Client: The target is the Phage-Barnase-EndoU-ColicinE5/D-RelE like nuclease 2 domain-containing protein from Chloroflexota.

Target sequence: MEDNDEERSVTFFSCPYLGGLVELNDERERHIREKHSAMLPDLYRYIATTLAEPEHIQRSQTHDNTRLFTRWDESRAKYVIVVVVSDVDPRDWIVTAYIADKPAKGATEWIRN

Starting minibinder: MKEILKKIYKLSDLAYLFGSKNYGWVEEVALADLSVEMGKPKEGLKSLKFIIEDIEEMEEKSEKQLEFLKELKEVYEELKKAVEEEEKNQ

A model of the two together, with the target as the first chain:
């Protein structure tokens, strides 16, 4: 799925919690690929599964419009965190994603039962 | 603002060294970067200040955390100065 248009286009991921699609633009994707190489090569799978079936959702400690979606990844034995901004426009989009030994901090908004 | 963005980009590397502990610093540097790119540098200052205060409140700090703190403060002050100059030139 990596053709010439990927760097100039927007990739969309389903997010049932937000009731629609979450965008990943080329600039944000480039940042993740360059700075968070531990997400590679499975970046899209990590984002897709985390947004589709998160285990934990928290609000950012500094930005009310920002949520951290967290899901445990069995193969890595680590948490995947996807950071999403919901702007005043009706768009939700990815700022960054990373892997950690602990779930995200912040005010808990939702936990999977 | 281009030079400041390059420095925030470098801060991402340092924040990632602490990413496994998930203090929230990875996303705060990313939010600072985004905020400045979107023309909202005051929101970027908020994110950088969060990390600075978080590190300063720690009872024990590693040499790497002290290096990160130093770089954070330099970028914070540079961004703050740039915001003040923009407001002055209204």
């Amino acid at each position: 799925m990596e053709d010439n248009d990927e760097e100039r286009s927007v990739t969309f991921f389903s997010c049932p919690y937000l009731g629609g699609l979450v965008e990943l633009n080329d600039e944000r994707e480039r940042h993740i690929r360059e700075k968070h190489s531990a997400m590679l090569p499975d970046l899209y799978r990590y984002i897709a599964t985390t947004l589709a079936e998160p285990e934990h959702i928290q609000r950012s400690q500094t930005h009310d419009n920002t949520r951290l979606f967290t899901r445990w990844d069995e193969s890595r034995a680590k948490y995947v965190i996807v950071v999403v901004v919901s702007d005043v426009d009706p768009r939700d989009w990815i700022v960054t994603a990373y892997i950690a030994d602990k779930p995200a901090k912040g005010a808990t908004e939702w936990i999977r039962n | 603002m281009k030079e400041i963005l390059k420095k925030i980009y470098k801060l991402s590397d340092l924040a990632y060294l602490f990413g496994s502990k998930n203090y929230g610093w990875v996303e705060e540097v990313a939010l600072a970067d985004l905020s400045v790119e979107m023309g909202k540098p005051k929101e970027g200052l908020k994110s950088l200040k969060f990390i600075i205060e978080d590190i300063e409140e720690m009872e024990e700090k590693s040499e790497k955390q002290l290096e990160f703190l130093k770089e954070l403060k330099e970028v914070y002050e540079e961004l703050k100065k740039a915001v003040e100059e923009e407001e002055k030139n209204q």

Consultant: Every structure and outcome here comes from computational prediction, not from an assay.

Client: The first step is E27M/E43R. The binder's E27, in helix 2, lies against target L68 and V83 and hydrogen-bonds to Y98; E43, in helix 3, grazes target H63. What is your verdict?

Consultant: Unfavourable; predicted binding drops sharply, and no reliable pose emerges. Methionine cannot replace that hydrogen bond, which may contribute. The starting design remains the baseline.

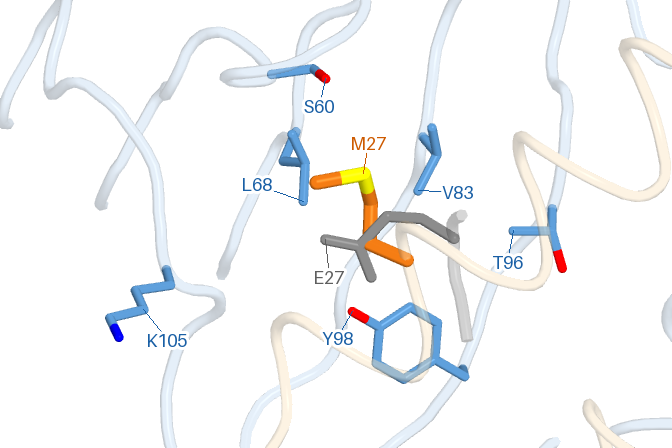
E27M near target L68, V83 and Y98, with the old side chain gray, the new one orange and target residues blue. Each close-up shows one of several predicted models, with close polar atoms joined by dashes; the discussion ignores those that don't recur across predictions.

Client: In the binder, Y16 rests on target H36, S20 makes a backbone hydrogen bond with D101, and loop residue N22 bonds to Y98 and the K102 and P103 backbone. Does Y16D/S20N/N22F strengthen or weaken the complex?

Consultant: It weakens the modelled complex. D16 hydrogen-bonds to H36 and N20 touches D101, but F22 finds no lasting partner. Losing the loop's polar contacts without replacement may be the cost.

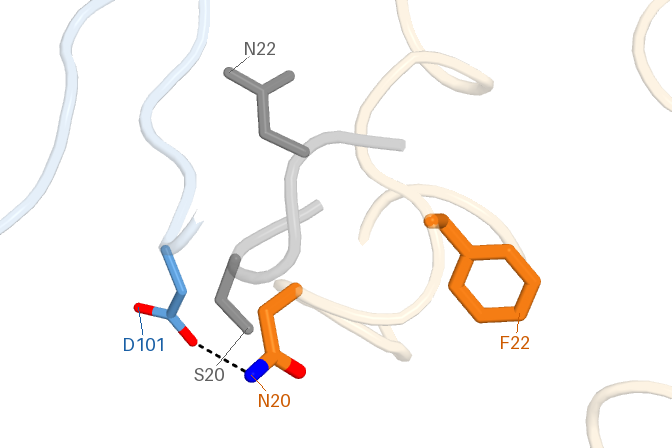
N22F and S20N beside target D101, with the old binder laid onto the new pose.

Client: Is binding better after S12A/E27W? Binder S12, in helix 1, touches target K35, and E27 has its bond to Y98.

Consultant: No, it is predicted to be much worse, with no dependable placement. Tryptophan may be too bulky beside target L68 and V83, though S12A could also contribute.

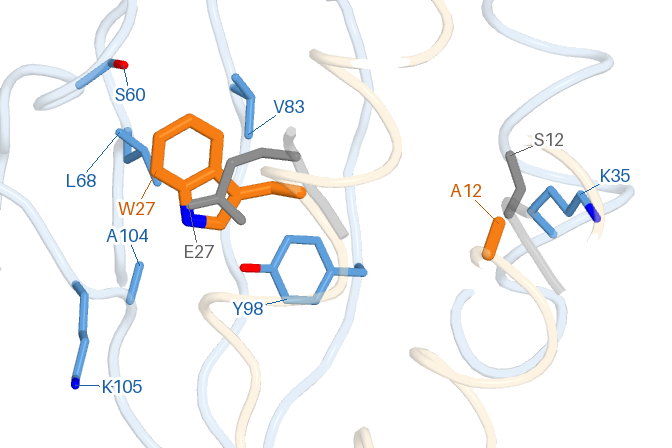
E27W and S12A with target K35, L68, V83 and Y98.

Client: Binder K21 brushes target K102, and E28, in helix 2, hydrogen-bonds to T62. Which way does affinity move with K21Y/E28R?

Consultant: Steeply downward in the prediction, and the pose becomes uncertain. Arginine is longer and oppositely charged, so it may not suit the spot beside T62.

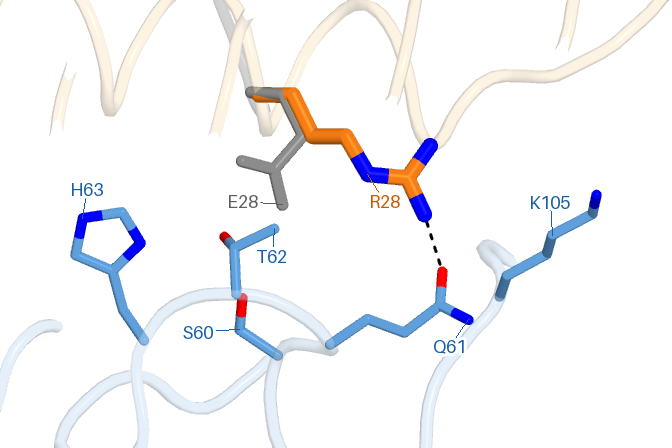
E28R near target Q61, T62 and H63.

Client: What about G19D/V26L? Binder G19, late in helix 1, barely reaches target I99 and A100, while V26, in helix 2, sits against Y98.

Consultant: Unfavourable; computed binding falls a long way, with no trustworthy pose. Aspartate may be unwelcome by those nonpolar residues, or leucine may crowd Y98.

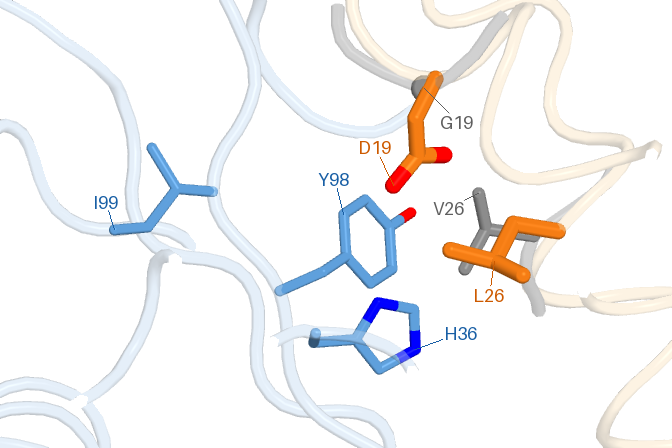
G19D and V26L with target H36, Y98 and I99.

Client: Binder K40, in a loop, and D54, in helix 3, have no consistent target contact. Does K40S/D54M strengthen the complex or weaken it?

Consultant: It greatly weakens the predicted complex, which has no clear arrangement. The contacts do not explain this.

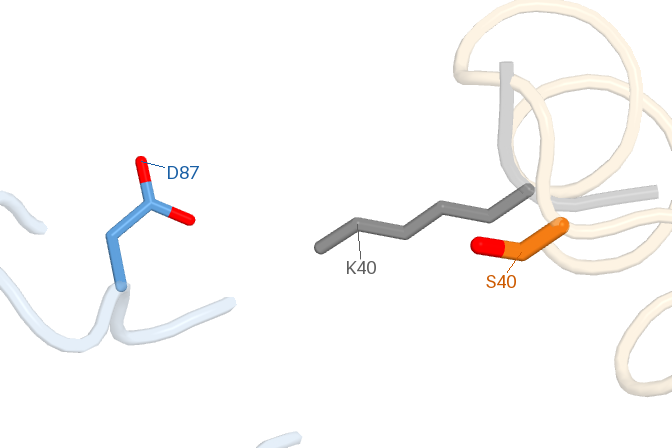
K40S with target D87.

Client: Binder Y16 leans on target H36, and S47, in helix 3, skims T62 and H63. Is binding better with Y16H/S47E?

Consultant: No, the prediction is far worse, without a settled pose. Histidine offers H36 a smaller ring, and glutamate adds bulk and charge near T62; either might be responsible.

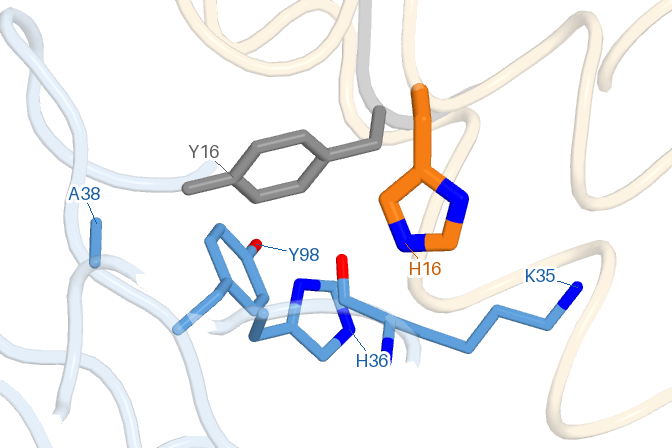
Y16H near target K35, H36 and Y98.

Client: Where does affinity go with E28A/E43N? These binder glutamates bond to target T62 and graze H63, respectively.

Consultant: Far downward, as modelled, leaving no reliable pose. Alanine cannot make a side-chain hydrogen bond to T62, a plausible cause.

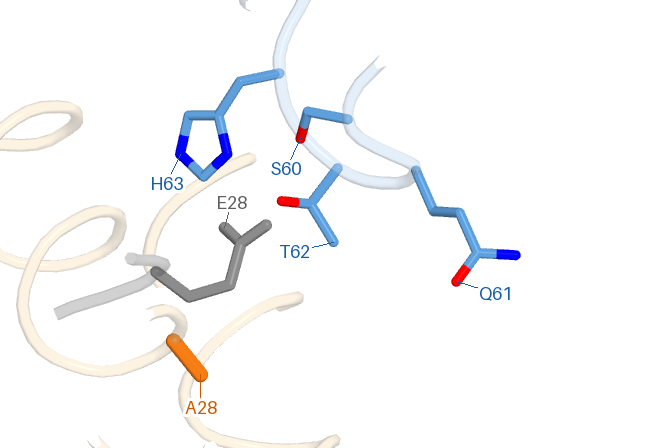
E28A near target Q61, T62 and H63.

Client: Binder N22 bonds to target Y98 and nearby backbone, while binder E37 sits near a like charge, the target's E27. How do you judge N22D/E37H?

Consultant: Unfavourable; predicted binding declines and the placement is doubtful. Aspartate lacks asparagine's hydrogen-bond donor, which may outweigh any relief from removing the repulsion.

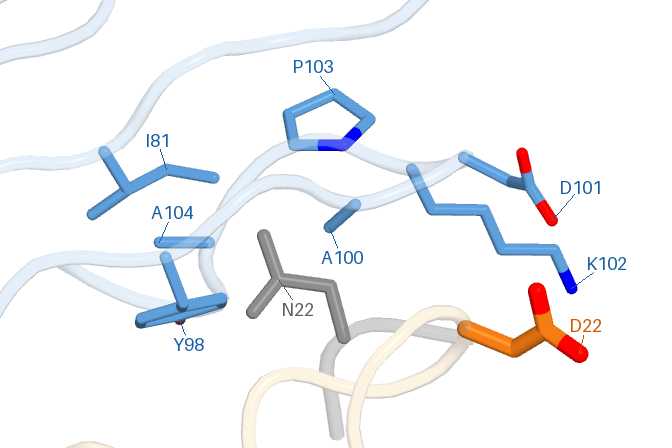
N22D near target Y98, K102 and P103.

Client: Does S20Y/E28A strengthen or weaken things? Binder S20 meets the backbone of target D101, and E28 bonds to T62.

Consultant: It weakens modelled binding severely, and no convincing pose appears. Alanine again removes the polar group facing T62, and tyrosine may be too large near D101.

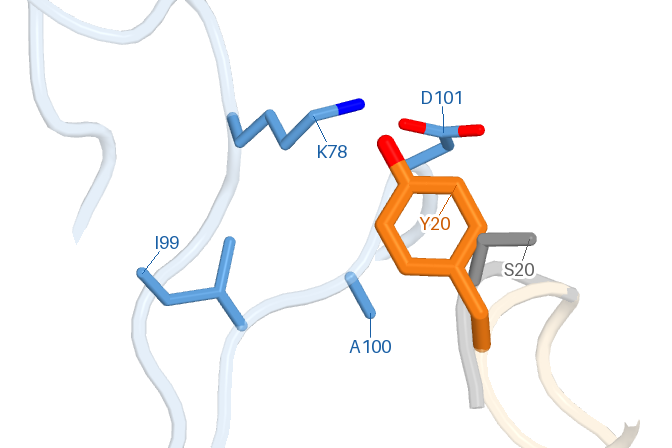
S20Y near target K78 and D101, with the variant laid onto the earlier design's pose.

Client: Binder Y9, in helix 1, hydrogen-bonds to target E34 and the K35 backbone; L31, in helix 2, nestles against H63 and T66. Is binding better after Y9L/L31M?

Consultant: No, it is predicted to be worse. M31 additionally reaches target V85 and V95, but L9 only brushes H31 and K35. Binder E27 also trades its bond to Y98 for one to S60. The lost bonds probably outweigh the added packing.

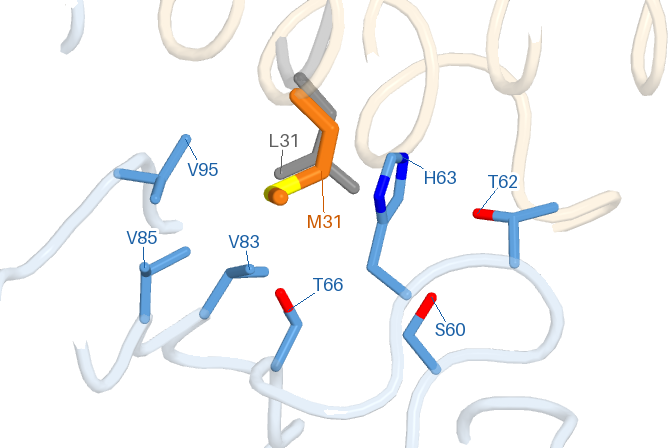
L31M among target H63, T66, V85 and V95.

Client: Binder N22 and E27 hydrogen-bond to target Y98, and E28 to T62. Which direction does affinity take with N22V/E27V/E28L?

Consultant: Sharply downward in the prediction, with no credible pose. These nonpolar side chains cannot hydrogen-bond, a likely reason, though their separate effects are unknown.

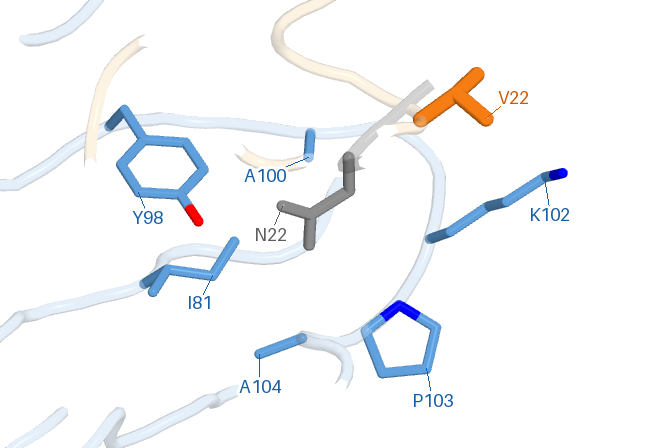
N22V near target Y98, K102 and P103, with the variant laid onto the earlier design's pose.

Client: What is your verdict on Y9E/S20K/F50D? Binder Y9 bonds to target E34, S20 to D101, and F50, in helix 3, covers Q61 and T62.

Consultant: Unfavourable; computed binding plunges and the pose is unresolved. Aromatic packing is removed, and E9 could repel target E34.

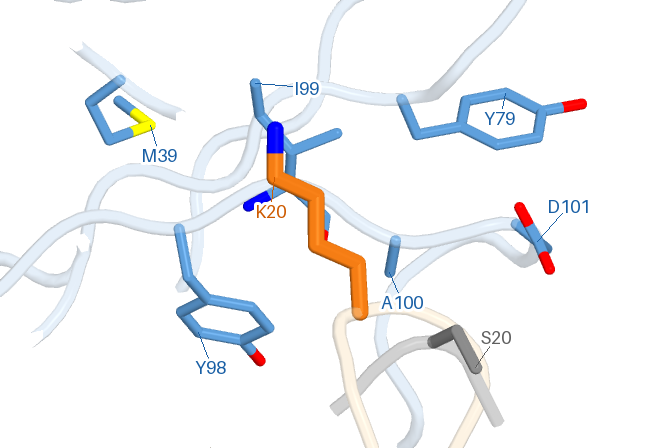
S20K near target Y98 and D101, with the variant laid onto the earlier design's pose.

Client: With binder S20 still bonded to the target's D101 backbone and E28 to T62, does S20N/E28N strengthen or weaken the complex?

Consultant: It strengthens the predicted complex and becomes the baseline. N20 keeps the backbone bond, rests against D101 and adds a hydrogen bond to target K78. N28 preserves the T62 bond without a charge. Compact amides seem to suit both sites, though S20N also appeared in a poorer variant and neither mutation is tested alone.

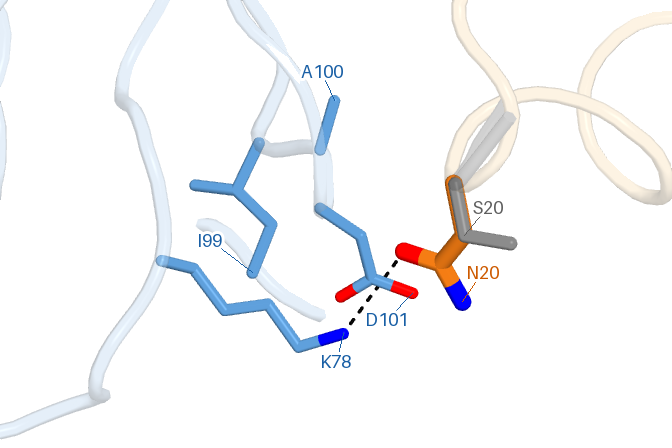
S20N near target K78 and D101.

Client: In helix 2, binder D33 forms a salt bridge with target R28, and S35 just reaches H63. Is binding better after D33H/S35N?

Consultant: No, it is modelled as far worse. H33 scarcely meets R28, and N35 remains marginal at H63. Binder E43 gains a bond to H63 and D54 a salt bridge to K105, but N20 loses K78 and Y9 its K35 backbone bond. Giving up the R28 bridge without a substitute may matter.

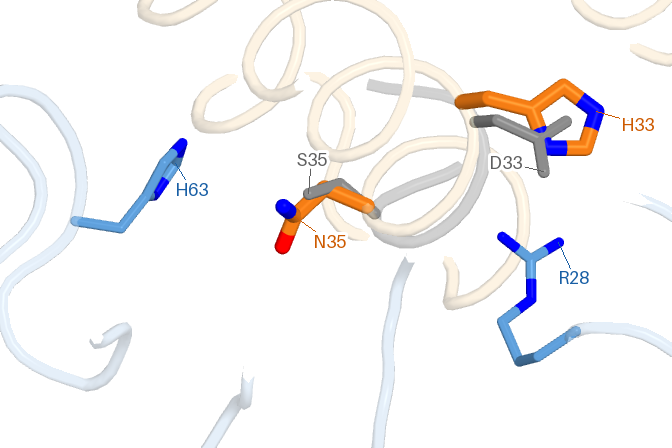
D33H and S35N with target R28 and H63.

Client: Binder G19 lightly touches target Y98, I99 and A100; L34, in helix 2, lies on W93 and V95. Where does affinity move with G19R/L34W?

Consultant: Strongly upward in the prediction, making this the baseline. W34 keeps both contacts and adds target R28, while R19 only brushes I99 and A100. Binder N20 gains a bond to the D101 backbone and E43 one to H63, though S12 leaves K35. The broad indole plausibly covers this strand surface better, but its effect is not isolated.

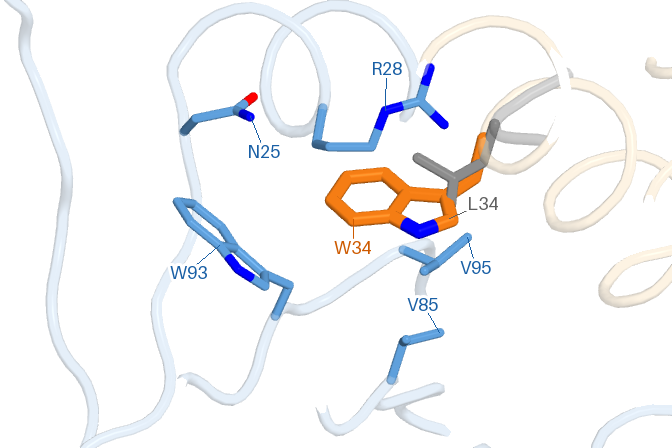
L34W beside target R28, W93 and V95.

Client: Binder N22 bonds to target Y98 and the K102 and P103 backbone, D33 pairs with R28, and E43 bonds to H63. How do you rate N22G/D33H/E43D?

Consultant: Favourable; predicted binding rises, and all three are kept. G22 makes a backbone hydrogen bond with target K105, and binder R19 settles against Y98. H33 now hydrogen-bonds to R28 and touches H31. D43 contacts H63 without the hydrogen bond, and N20 loses its K78 bond and backbone-to-backbone link with D101. Glycine may let the loop adjust, and the neighbouring W34 may explain why H33 behaves differently here.

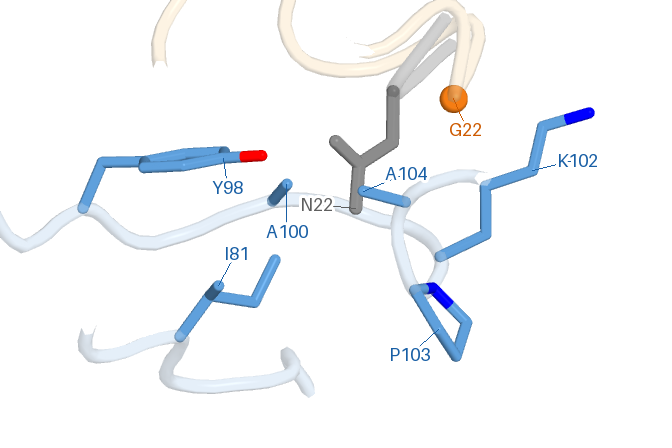
N22G near target Y98, K102 and P103.

Client: Which design is best overall?

Consultant: This last one, carrying G19R/S20N/N22G/E28N/D33H/L34W/E43D. It is predicted to bind far better than the start, with a confidently modelled interface.

Final sequence: MKEILKKIYKLSDLAYLFRNKGYGWVENVALAHWSVEMGKPKDGLKSLKFIIEDIEEMEEKSEKQLEFLKELKEVYEELKKAVEEEEKNQ

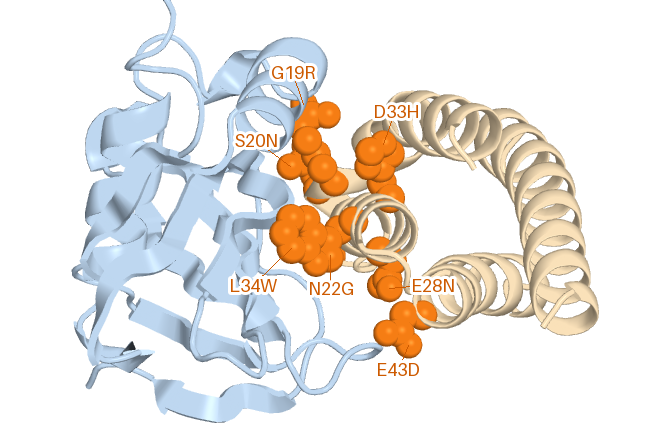
The whole final complex, with the target pale blue, the binder pale orange and side chains that differ from the start as orange spheres.

Client: So what does this target want from a binder?

Consultant: With mutations always combined, single positions are uncertain, but the predictions favour helix 2 lying across the target's strands. That means binder V26 and E27 against Y98, L31 by T66 and V95, and a large aromatic at 34 over W93, V95 and R28. Position 28 appears to need a hydrogen-bonding partner for T62, such as asparagine, and 33 a side chain that engages R28.

On the flanks, they favour binder Y9, D13 and Y16 against target E34, K35 and H36, R19 by Y98, a small polar residue at 20 by D101, and glycine or asparagine in the loop at 22. Helix 3 supplies an acid at 43 by H63, with K46 and F50 against T62.

They argue against variants with nonpolar residues at binder 27 or 28, arginine at 28, tyrosine or lysine at 20, phenylalanine, valine or aspartate at 22, or the loss of the aromatics at 9, 16 and 50.